Mutating an antibody Fv against a bacterial GYD domain protein

The target is a GYD domain-containing protein from bacteria. Its site combines two helical stretches, a glycine-rich loop, a second loop and an arginine on a strand.

Target sequence: MPIYITLYNWTDQGIHNVKDAPARIRQTCQSAEAGGGRVLGVFLTMGQYDLVAISEVPDDETYAASLLAQGMMGNVRSTSLRAFSEEEFEGIVGRLP

Starting antibody variable domains: VH: EVQLQQSGPELVKPGASVKMSCKASGYTFTDHSMHWVKQKPGQGLEWIGYIFPLLDTIKYNEKFKGKATLTSDKSSSTAYMELSSLTSEDSAVYYCARDRPLDYWGQGTLVTVSA VL: DIVMTQSPATLSVTPGDRVSLSCRASQSVNKLLHWYRQKSHESPRLLIKYASELASGIPSRFSGSGSGSDFTLSINSVEPEDVGVYYCQNDKALPLTFGSGTKLEIK

A model of the two together, with the target as the first chain:
């Protein structure tokens, strides 16, 4: 399954309602797992980004749909990083001339 | 109380198709995936695929691509599986089951393919 | 596909016995391994999730252990109602795959 790191920032609505964020995150993780993914971690972060999630996803289209569904709720905006495990990275390097 | 109610037994001829249903109650249908599992008489369990109604995500075991078609109707909280081009190898009980792990199971639908 | 191998195929026991059922995966599934019991003429029922967690409503005489590729389901005191076929299931990768089952019988 593809691995994604999703980097979030609160919208104005999201930060104004931040007390509800833990429950929203829990529901989103449950939905991601029901959709065939696995949530590897979710972190509140300080700095440029406000939340970081690491997940395995069933496919790119399902992941894209989930990001749009999250964005439609109006609490976050996201940037995505397609990630490779350390083992996958070793395999990629092995192809190099 | 979560319940998965499956449609009744089917007696069908080779080459035909059959469509069976799995009606869900006691939970929010779109929040959970629905899986389908085949069991031939006296044999083990074989996973067919799943549908996630919220996002219309569908995945098949490669072995059942072209044989099984999974759909759902969100308004009736019902999942469907259609089996096409039936042969005697398709005679089995077919279960629907919710989520991973498969925490709730329907009672099964018996499909018998006979000339 | 991840192949799940269960042993023994059949296990005949006396009520009160402690029993262990084995499941081996052809490659590591970490802890993404579940156990089900199917009684005669019934649907399967989830017993153990993630190798060692009891499912809701499952008696404490059931336990699971293992990680990687070798897993064990234990019943510390078998009761007559435990008769059935026990399946392990890979949840690490699609397709989801089941073992061939271990049939538990009372002598």
């Amino acid at each position: 399954m593809p691995i994604y790191i999703t980097l979030y920032n609160w919208t104005d609505q999201g930060i104004h309602n931040v007390k509800d964020a833990p429950a929203r995150i829990r529901q989103t993780c449950q939905s991601a797992e029901a959709g065939g993914g696995r949530v590897l971690g979710v972190f509140l972060t300080m700095g440029q980004y406000d939340l970081v999630a690491i997940s395995e996803v069933p496919d790119d289209e399902t992941y894209a749909a989930s990001l749009l569904a999250q964005g439609m709720m109006g609490n976050v905006r996201s940037t995505s990083l397609r990630a490779f495990s350390e083992e996958e990275f070793e395999g990629i390097v092995g192809r190099l001339p | 109380e979560v319940q998965l109610q499956q449609s009744g037994p089917e007696l069908v001829k080779p080459g035909a198709s059959v469509k069976m249903s799995c009606k869900a109650s006691g939970y929010t249908f779109t929040d959970h995936s629905m899986h389908w599992v085949k069991q031939k008489p006296g044999q083990g369990l074989e996973w067919i695929g799943y549908i996630f109604p919220l996002l219309d995500t569908i995945k098949y075991n490669e072995k059942f691509k072209g044989k099984a078609t999974l759909t759902s109707d969100k308004s009736s909280s019902t999942a469907y599986m259609e089996l096409s081009s039936l042969t005697s190898e398709d005679s089995a009980v077919y279960y629907c089951a919710r989520d991973r792990p498969l925490d709730y199971w329907g009672q099964g639908t018996l499909v018998t393919v006979s000339a | 596909d991840i192949v799940m191998t269960q042993s023994p195929a059949t296990l005949s026991v006396t009520p009160g016995d402690r029993v262990s059922l084995s499941c081996r995966a052809s490659q590591s599934v970490n802890k993404l391994l579940h156990w089900y019991r199917q009684k005669s003429h019934e649907s399967p029922r989830l017993l153990i999730k993630y190798a060692s967690e009891l499912a809701s409503g499952i008696p404490s005489r059931f336990s699971g252990s293992g990680s990687g590729s070798d897993f064990t389901l234990s019943i510390n005191s078998v009761e007559p109602e435990d008769v059935g076929v026990y399946y392990c299931q890979n949840d690490k990768a699609l397709p989801l795959t089941f073992g061939s089952g271990t049939k538990l019988e009372i002598k």

Nothing here has been assayed: all structures and effects on binding are model predictions. Numbering is sequential along each chain, not by an antibody scheme. Each mutant is made from, and compared with, the best design so far, called the parent.

At the start, the heavy chain meets the target's Ala34 and Gly35, its Pro58–Asp59 loop and the helix beginning around Thr62. The light chain meets target Arg38.

1. What happens when heavy-chain threonine 57 is changed to histidine? Prediction: The mutation greatly diminishes binding. Thr57, in CDR-H2, rests against target Thr62 and hydrogen-bonds to it. With histidine, the complex cannot be placed reliably. A ring may be a poor fit where a short hydroxyl side chain sits.

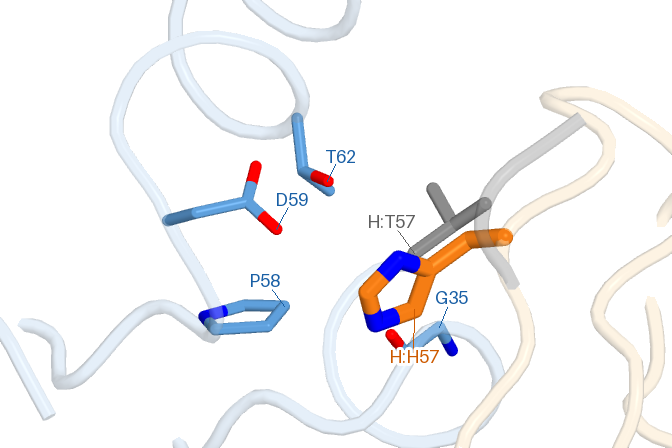
Heavy-chain threonine 57 to histidine, with the old side chain gray, the new one orange, and target Gly35, Pro58, Asp59 and Thr62 blue. Each close-up shows one of several predicted models, with close polar atoms joined by dashes; the text counts only contacts that most of the models share.

2. How does heavy-chain leucine 55 to phenylalanine fare? Prediction: This mutant outperforms the parent in silico. Leu55, in CDR-H2, lies against target Ala65 and Ser66; phenylalanine keeps both and reaches Ala69. These small residues probably leave a shallow helical surface that a broad ring covers well. The mutant becomes the parent.

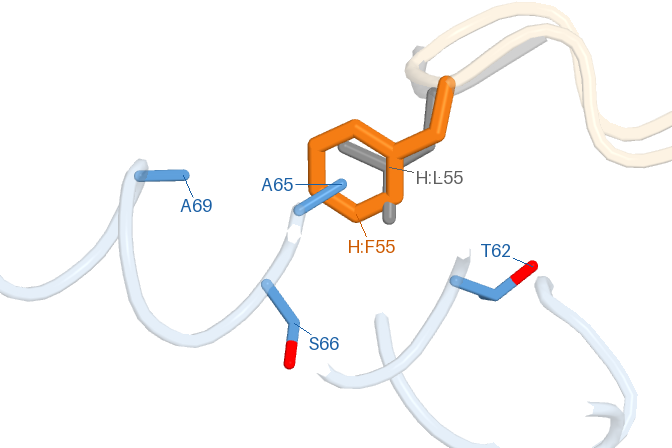
Heavy-chain leucine 55 to phenylalanine, with target Thr62, Ala65, Ser66 and Ala69.

3. What does heavy-chain serine 33 to tyrosine do? Prediction: Binding is expected to fall sharply. Ser33, in CDR-H1, hydrogen-bonds to the backbone of target Ala34, while the mutant has no dependable bound arrangement. So close to the target's main chain, there is probably no room for tyrosine.

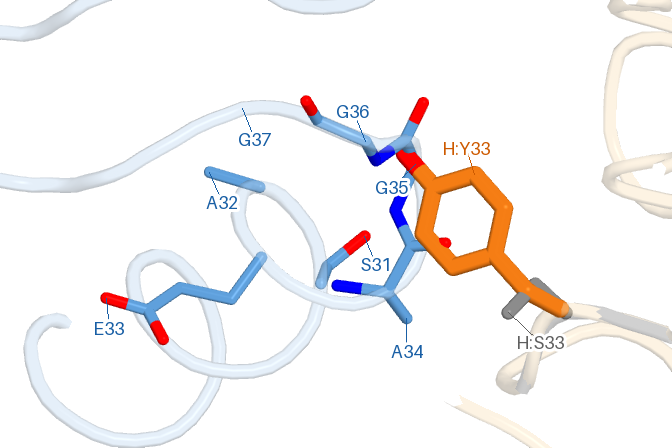
Heavy-chain serine 33 to tyrosine, overlaid on the parent's pose, with target Ser31 through Gly37.

4. What of heavy-chain tyrosine 50 to asparagine together with aspartate 99 to tyrosine? Prediction: The pair makes a much poorer predicted binder. Tyr50, in CDR-H2, hydrogen-bonds to the target's Gly35 backbone and covers Gly35 and Gly36; Asp99, in CDR-H3, only grazes Ala34. The mutant's placement is uncertain. Lost reach at 50 or added bulk at 99 could be responsible.

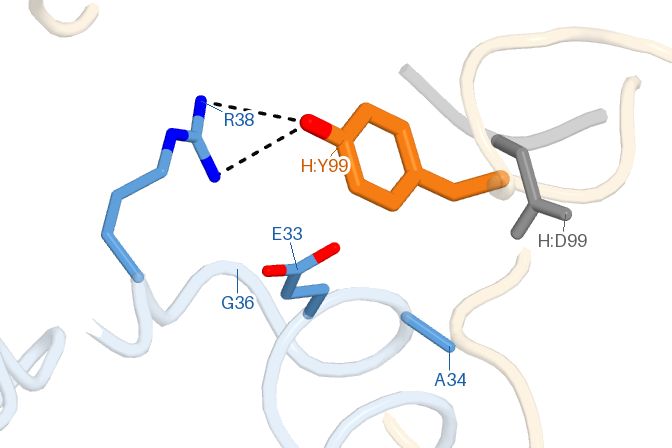
Heavy-chain aspartate 99 to tyrosine, with target Glu33, Ala34, Gly36 and Arg38.

5. How does heavy-chain threonine 57 to isoleucine compare? Prediction: It is far inferior by the score. Isoleucine touches target Gly35 and Thr62 but cannot hydrogen-bond to Thr62. Heavy-chain Ser33 and Lys59 also lose their bonds to the target backbone, though heavy-chain His32 gains one to Gln30. Taken with the histidine mutant, this suggests that both threonine's compactness and its hydroxyl matter.

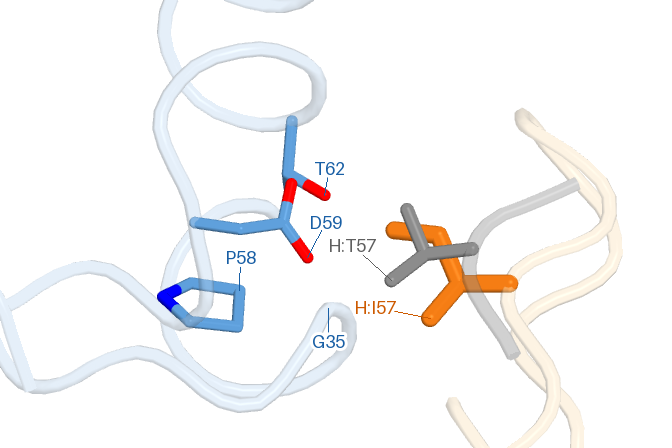
Heavy-chain threonine 57 to isoleucine, with target Gly35, Pro58, Asp59 and Thr62.

6. What follows from heavy-chain leucine 54 to glutamate plus phenylalanine 55 to leucine? Prediction: The mutant underperforms badly in silico. Leu54 brushes target Ser31, whereas glutamate finds no lasting partner. Leucine at 55 gives up target Ala69, undoing the earlier gain. An unpaired charge at the interface edge may add to the cost.

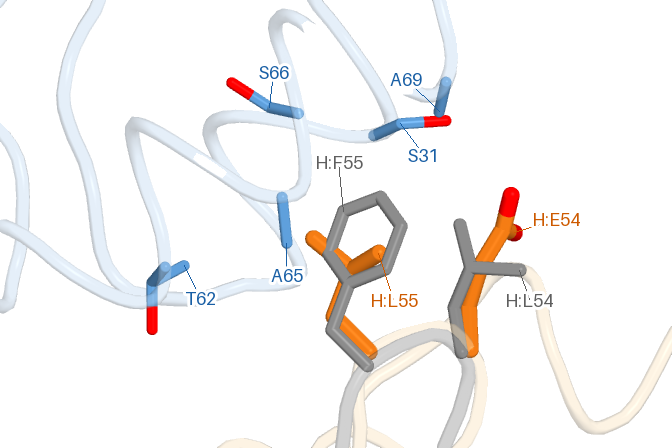
Heavy-chain leucine 54 to glutamate and phenylalanine 55 to leucine, with target Ser31, Ala65, Ser66 and Ala69.

7. What about heavy-chain tyrosine 50 to phenylalanine with phenylalanine 52 to leucine? Prediction: These mutations diminish binding. Without its hydroxyl, residue 50 loses the bond to target Gly35 and touches only Gly36. Residue 52, also in CDR-H2, trades target Ala34 for Pro58 and Thr62 while keeping Gly35. The antibody shifts, pulling heavy-chain Phe55 off Ser66 and Ala69 and breaking the Thr57 hydrogen bond. Either mutation could drive the movement.

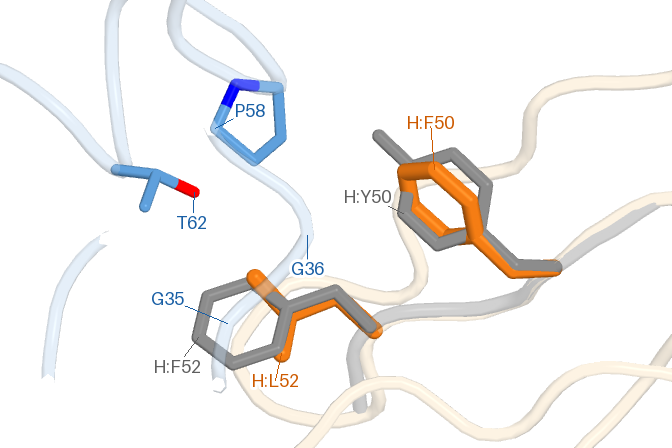
Heavy-chain tyrosine 50 to phenylalanine and phenylalanine 52 to leucine, the parent overlaid on the mutant's pose, with target Gly35, Gly36, Pro58 and Thr62.

8. What is the effect of light-chain leucine 32 to isoleucine? Prediction: The mutant is a poorer predicted binder. Both side chains lie against target Arg38 from CDR-L1. Across the interface, heavy-chain Thr57 stops packing against target Thr62, but the contacts offer no clear explanation.

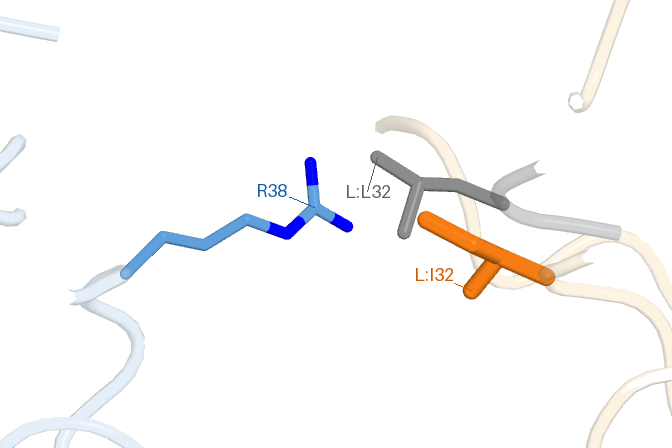
Light-chain leucine 32 to isoleucine, with target Arg38.

9. How do heavy-chain phenylalanine 52 to glutamate and phenylalanine 55 to isoleucine fare together? Prediction: They are far inferior by the score. The parent's rings cover target Ala34 and Gly35, and Ala65, Ser66 and Ala69, respectively; the mutant yields no trustworthy complex. Removing both rings and placing a charge against a largely nonpolar patch are plausible, unseparated causes.

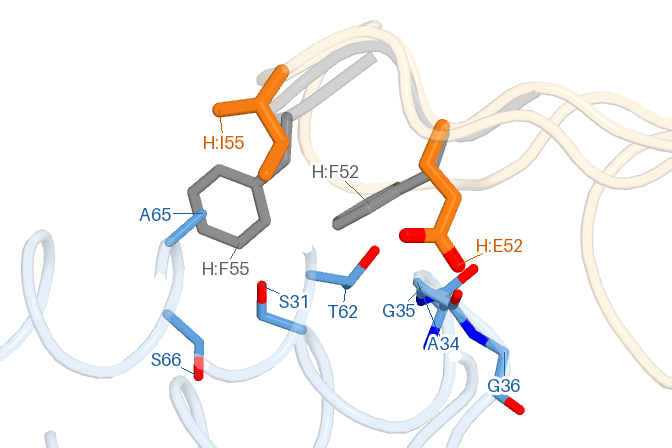
Heavy-chain phenylalanine 52 to glutamate and phenylalanine 55 to isoleucine, overlaid on the parent's pose, with target Ala34, Gly35, Ala65 and Ser66.

10. What comes of light-chain leucine 32 to tyrosine with leucine 96 to tyrosine? Prediction: The pair boosts binding. Tyr32 stays against target Arg38, where an aromatic ring can suit arginine's flat, charged end. Residue 96, in CDR-L3, previously without steady contact, now grazes target Gly36. Heavy-chain Arg100, in CDR-H3, gains a salt bridge to Glu33, contact with Gly36 and a hydrogen bond to the Gly37 backbone, so the benefit may be partly indirect. Both mutations pass into the new parent.

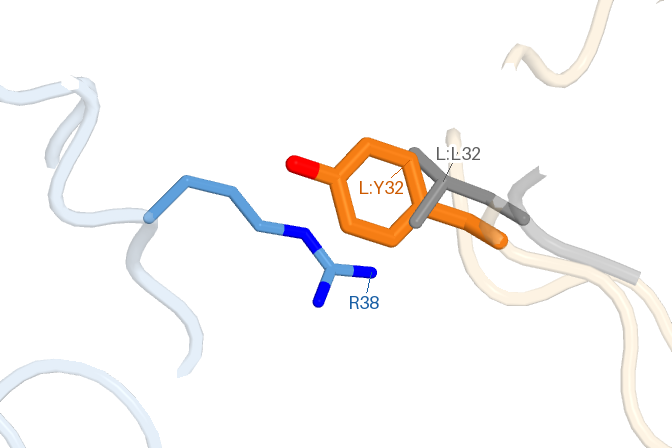
Light-chain leucine 32 to tyrosine, with target Arg38.

11. What does heavy-chain histidine 32 to tyrosine do? Prediction: Binding is essentially unchanged. Either ring, in CDR-H1, only skims target Ala34, which may explain the tolerance. Heavy-chain Phe52 picks up target Ser31 without evident benefit, and the parent keeps histidine.

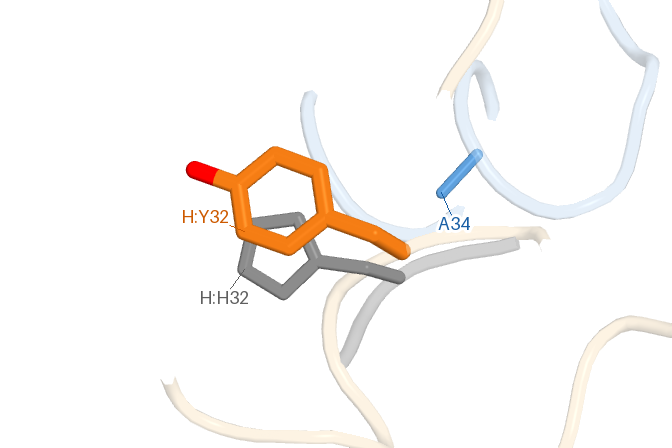
Heavy-chain histidine 32 to tyrosine, with target Ala34.

12. And heavy-chain histidine 32 to arginine combined with tyrosine 50 to threonine? Prediction: The mutant underperforms by a wide margin in silico. Arg32 brushes target Gln30 instead of Ala34, while Thr50 loses both the hydrogen bond and the packing at target Gly35. Threonine's hydroxyl probably cannot reach, although arginine may share the blame.

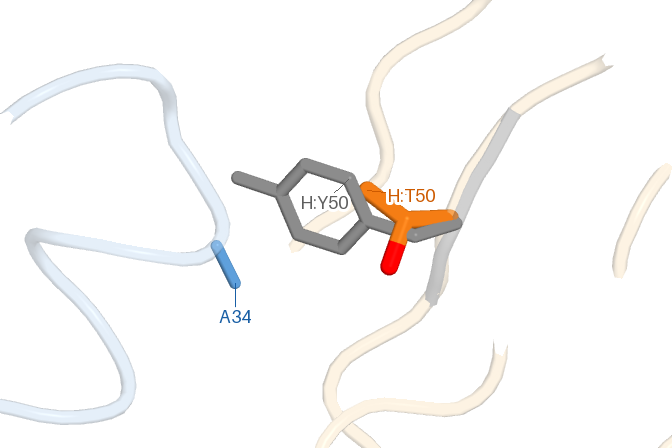
Heavy-chain tyrosine 50 to threonine, the parent overlaid on the mutant's pose, with target Ala34.

13. How does light-chain tyrosine 96 to phenylalanine compare? Prediction: Removing this hydroxyl diminishes binding. The faint contact with target Gly36 disappears, and heavy-chain Arg100 loses its Glu33 salt bridge and its packing against Arg38. Light-chain Lys92 also comes near the like-charged Arg38. The hydroxyl may help position Arg100, despite hardly meeting the target itself.

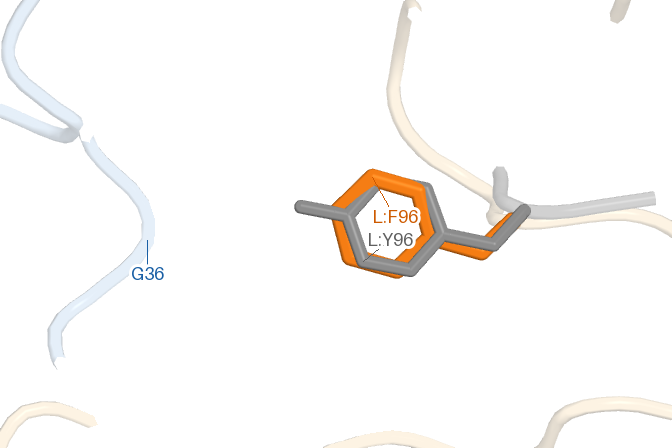
Light-chain tyrosine 96 to phenylalanine, with target Gly36.

14. What happens with heavy-chain phenylalanine 52 to valine? Prediction: It is a far poorer predicted binder. Valine keeps target Gly35 but loses Ala34. Heavy-chain Tyr50 also lets go of Gly35, and Arg100 of Glu33. The ring appears to seat its neighbours as well as covering the target.

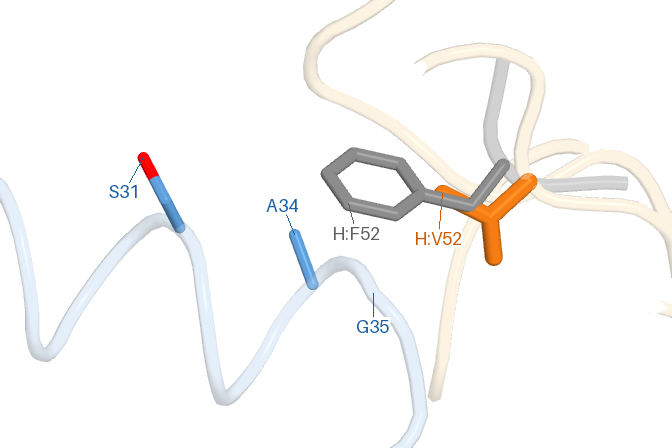
Heavy-chain phenylalanine 52 to valine, with target Ser31, Ala34 and Gly35.

15. What of heavy-chain phenylalanine 52 to leucine alongside light-chain tyrosine 96 to leucine? Prediction: Together they greatly diminish binding. Leu52 touches only target Gly35, and Leu96 leaves Gly36. Heavy-chain His32 and Ser33 gain contacts around Ala34 and Gly35, but the Tyr50 hydrogen bond and Arg100 salt bridge vanish. The single mutants at these positions suggest that both changes contribute.

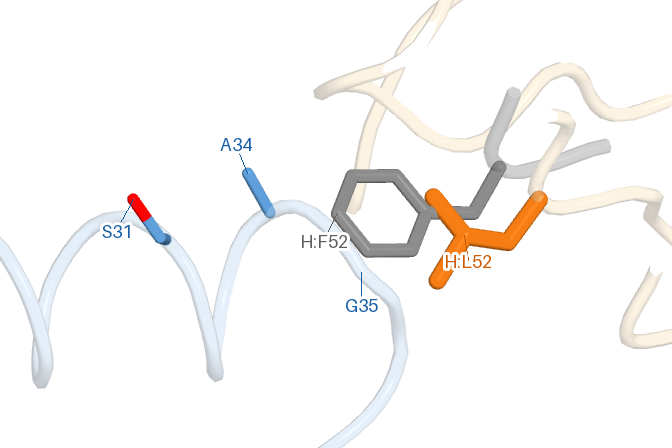
Heavy-chain phenylalanine 52 to leucine, with target Ser31, Ala34 and Gly35.

16. How does heavy-chain phenylalanine 55 to threonine fare? Prediction: The mutant is markedly inferior by the score. Threonine loses the hold on target Ala65, Ser66 and Ala69, and heavy-chain Lys59 releases Pro58. New CDR-H1 hydrogen bonds to target Gln27 and Gln30 do not compensate. This helix seems to call for a large nonpolar side chain.

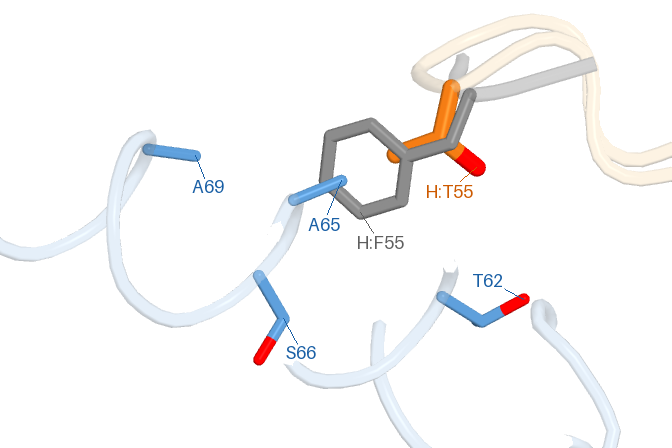
Heavy-chain phenylalanine 55 to threonine, with target Thr62, Ala65, Ser66 and Ala69.

The best design overall is mutant 10, carrying heavy-chain Phe55 and light-chain Tyr32 and Tyr96. It is a far better predicted binder than the start, with a confidently modelled interface.

Final sequences: VH: EVQLQQSGPELVKPGASVKMSCKASGYTFTDHSMHWVKQKPGQGLEWIGYIFPLFDTIKYNEKFKGKATLTSDKSSSTAYMELSSLTSEDSAVYYCARDRPLDYWGQGTLVTVSA VL: DIVMTQSPATLSVTPGDRVSLSCRASQSVNKYLHWYRQKSHESPRLLIKYASELASGIPSRFSGSGSGSDFTLSINSVEPEDVGVYYCQNDKALPYTFGSGTKLEIK

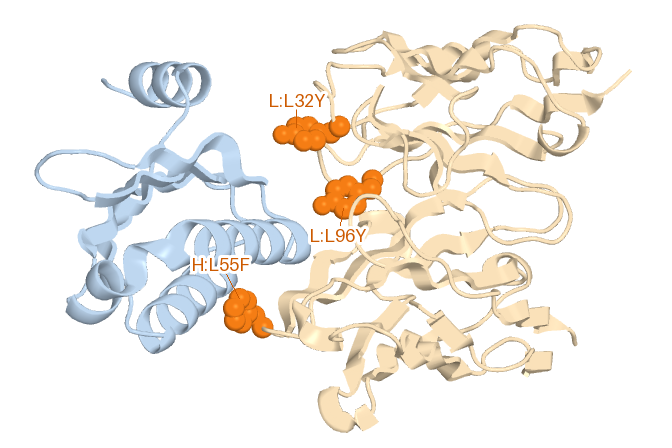
The final complex, with the target pale blue, the antibody pale orange and side chains that differ from the start as orange spheres.

What does this target want from a binder? The predictions favor aromatic rings over its small residues: heavy-chain Phe52 on Ala34 and Gly35, and Phe55 on Ala65, Ser66 and Ala69. They also favor heavy-chain hydroxyls of the appropriate reach: Ser33 to the Ala34 backbone, Tyr50 to the Gly35 backbone and Thr57 to Thr62. Tyr50, however, is only ever changed alongside another residue.

In the best model, heavy-chain Lys59 pairs with target Asp59, heavy-chain Arg100 with Glu33, and light-chain Asp91 with Arg38, though none of these is mutated. Light-chain Tyr96 is favored, apparently for supporting Arg100. Light-chain Tyr32 lies against Arg38, but its separate contribution is unknown.

The predictions argue against bulk at heavy-chain 33, histidine or isoleucine at heavy-chain 57, smaller side chains at heavy-chain 52 and 55, and loss of the hydroxyl at light-chain 96. New contacts elsewhere do not make up for disturbing this core.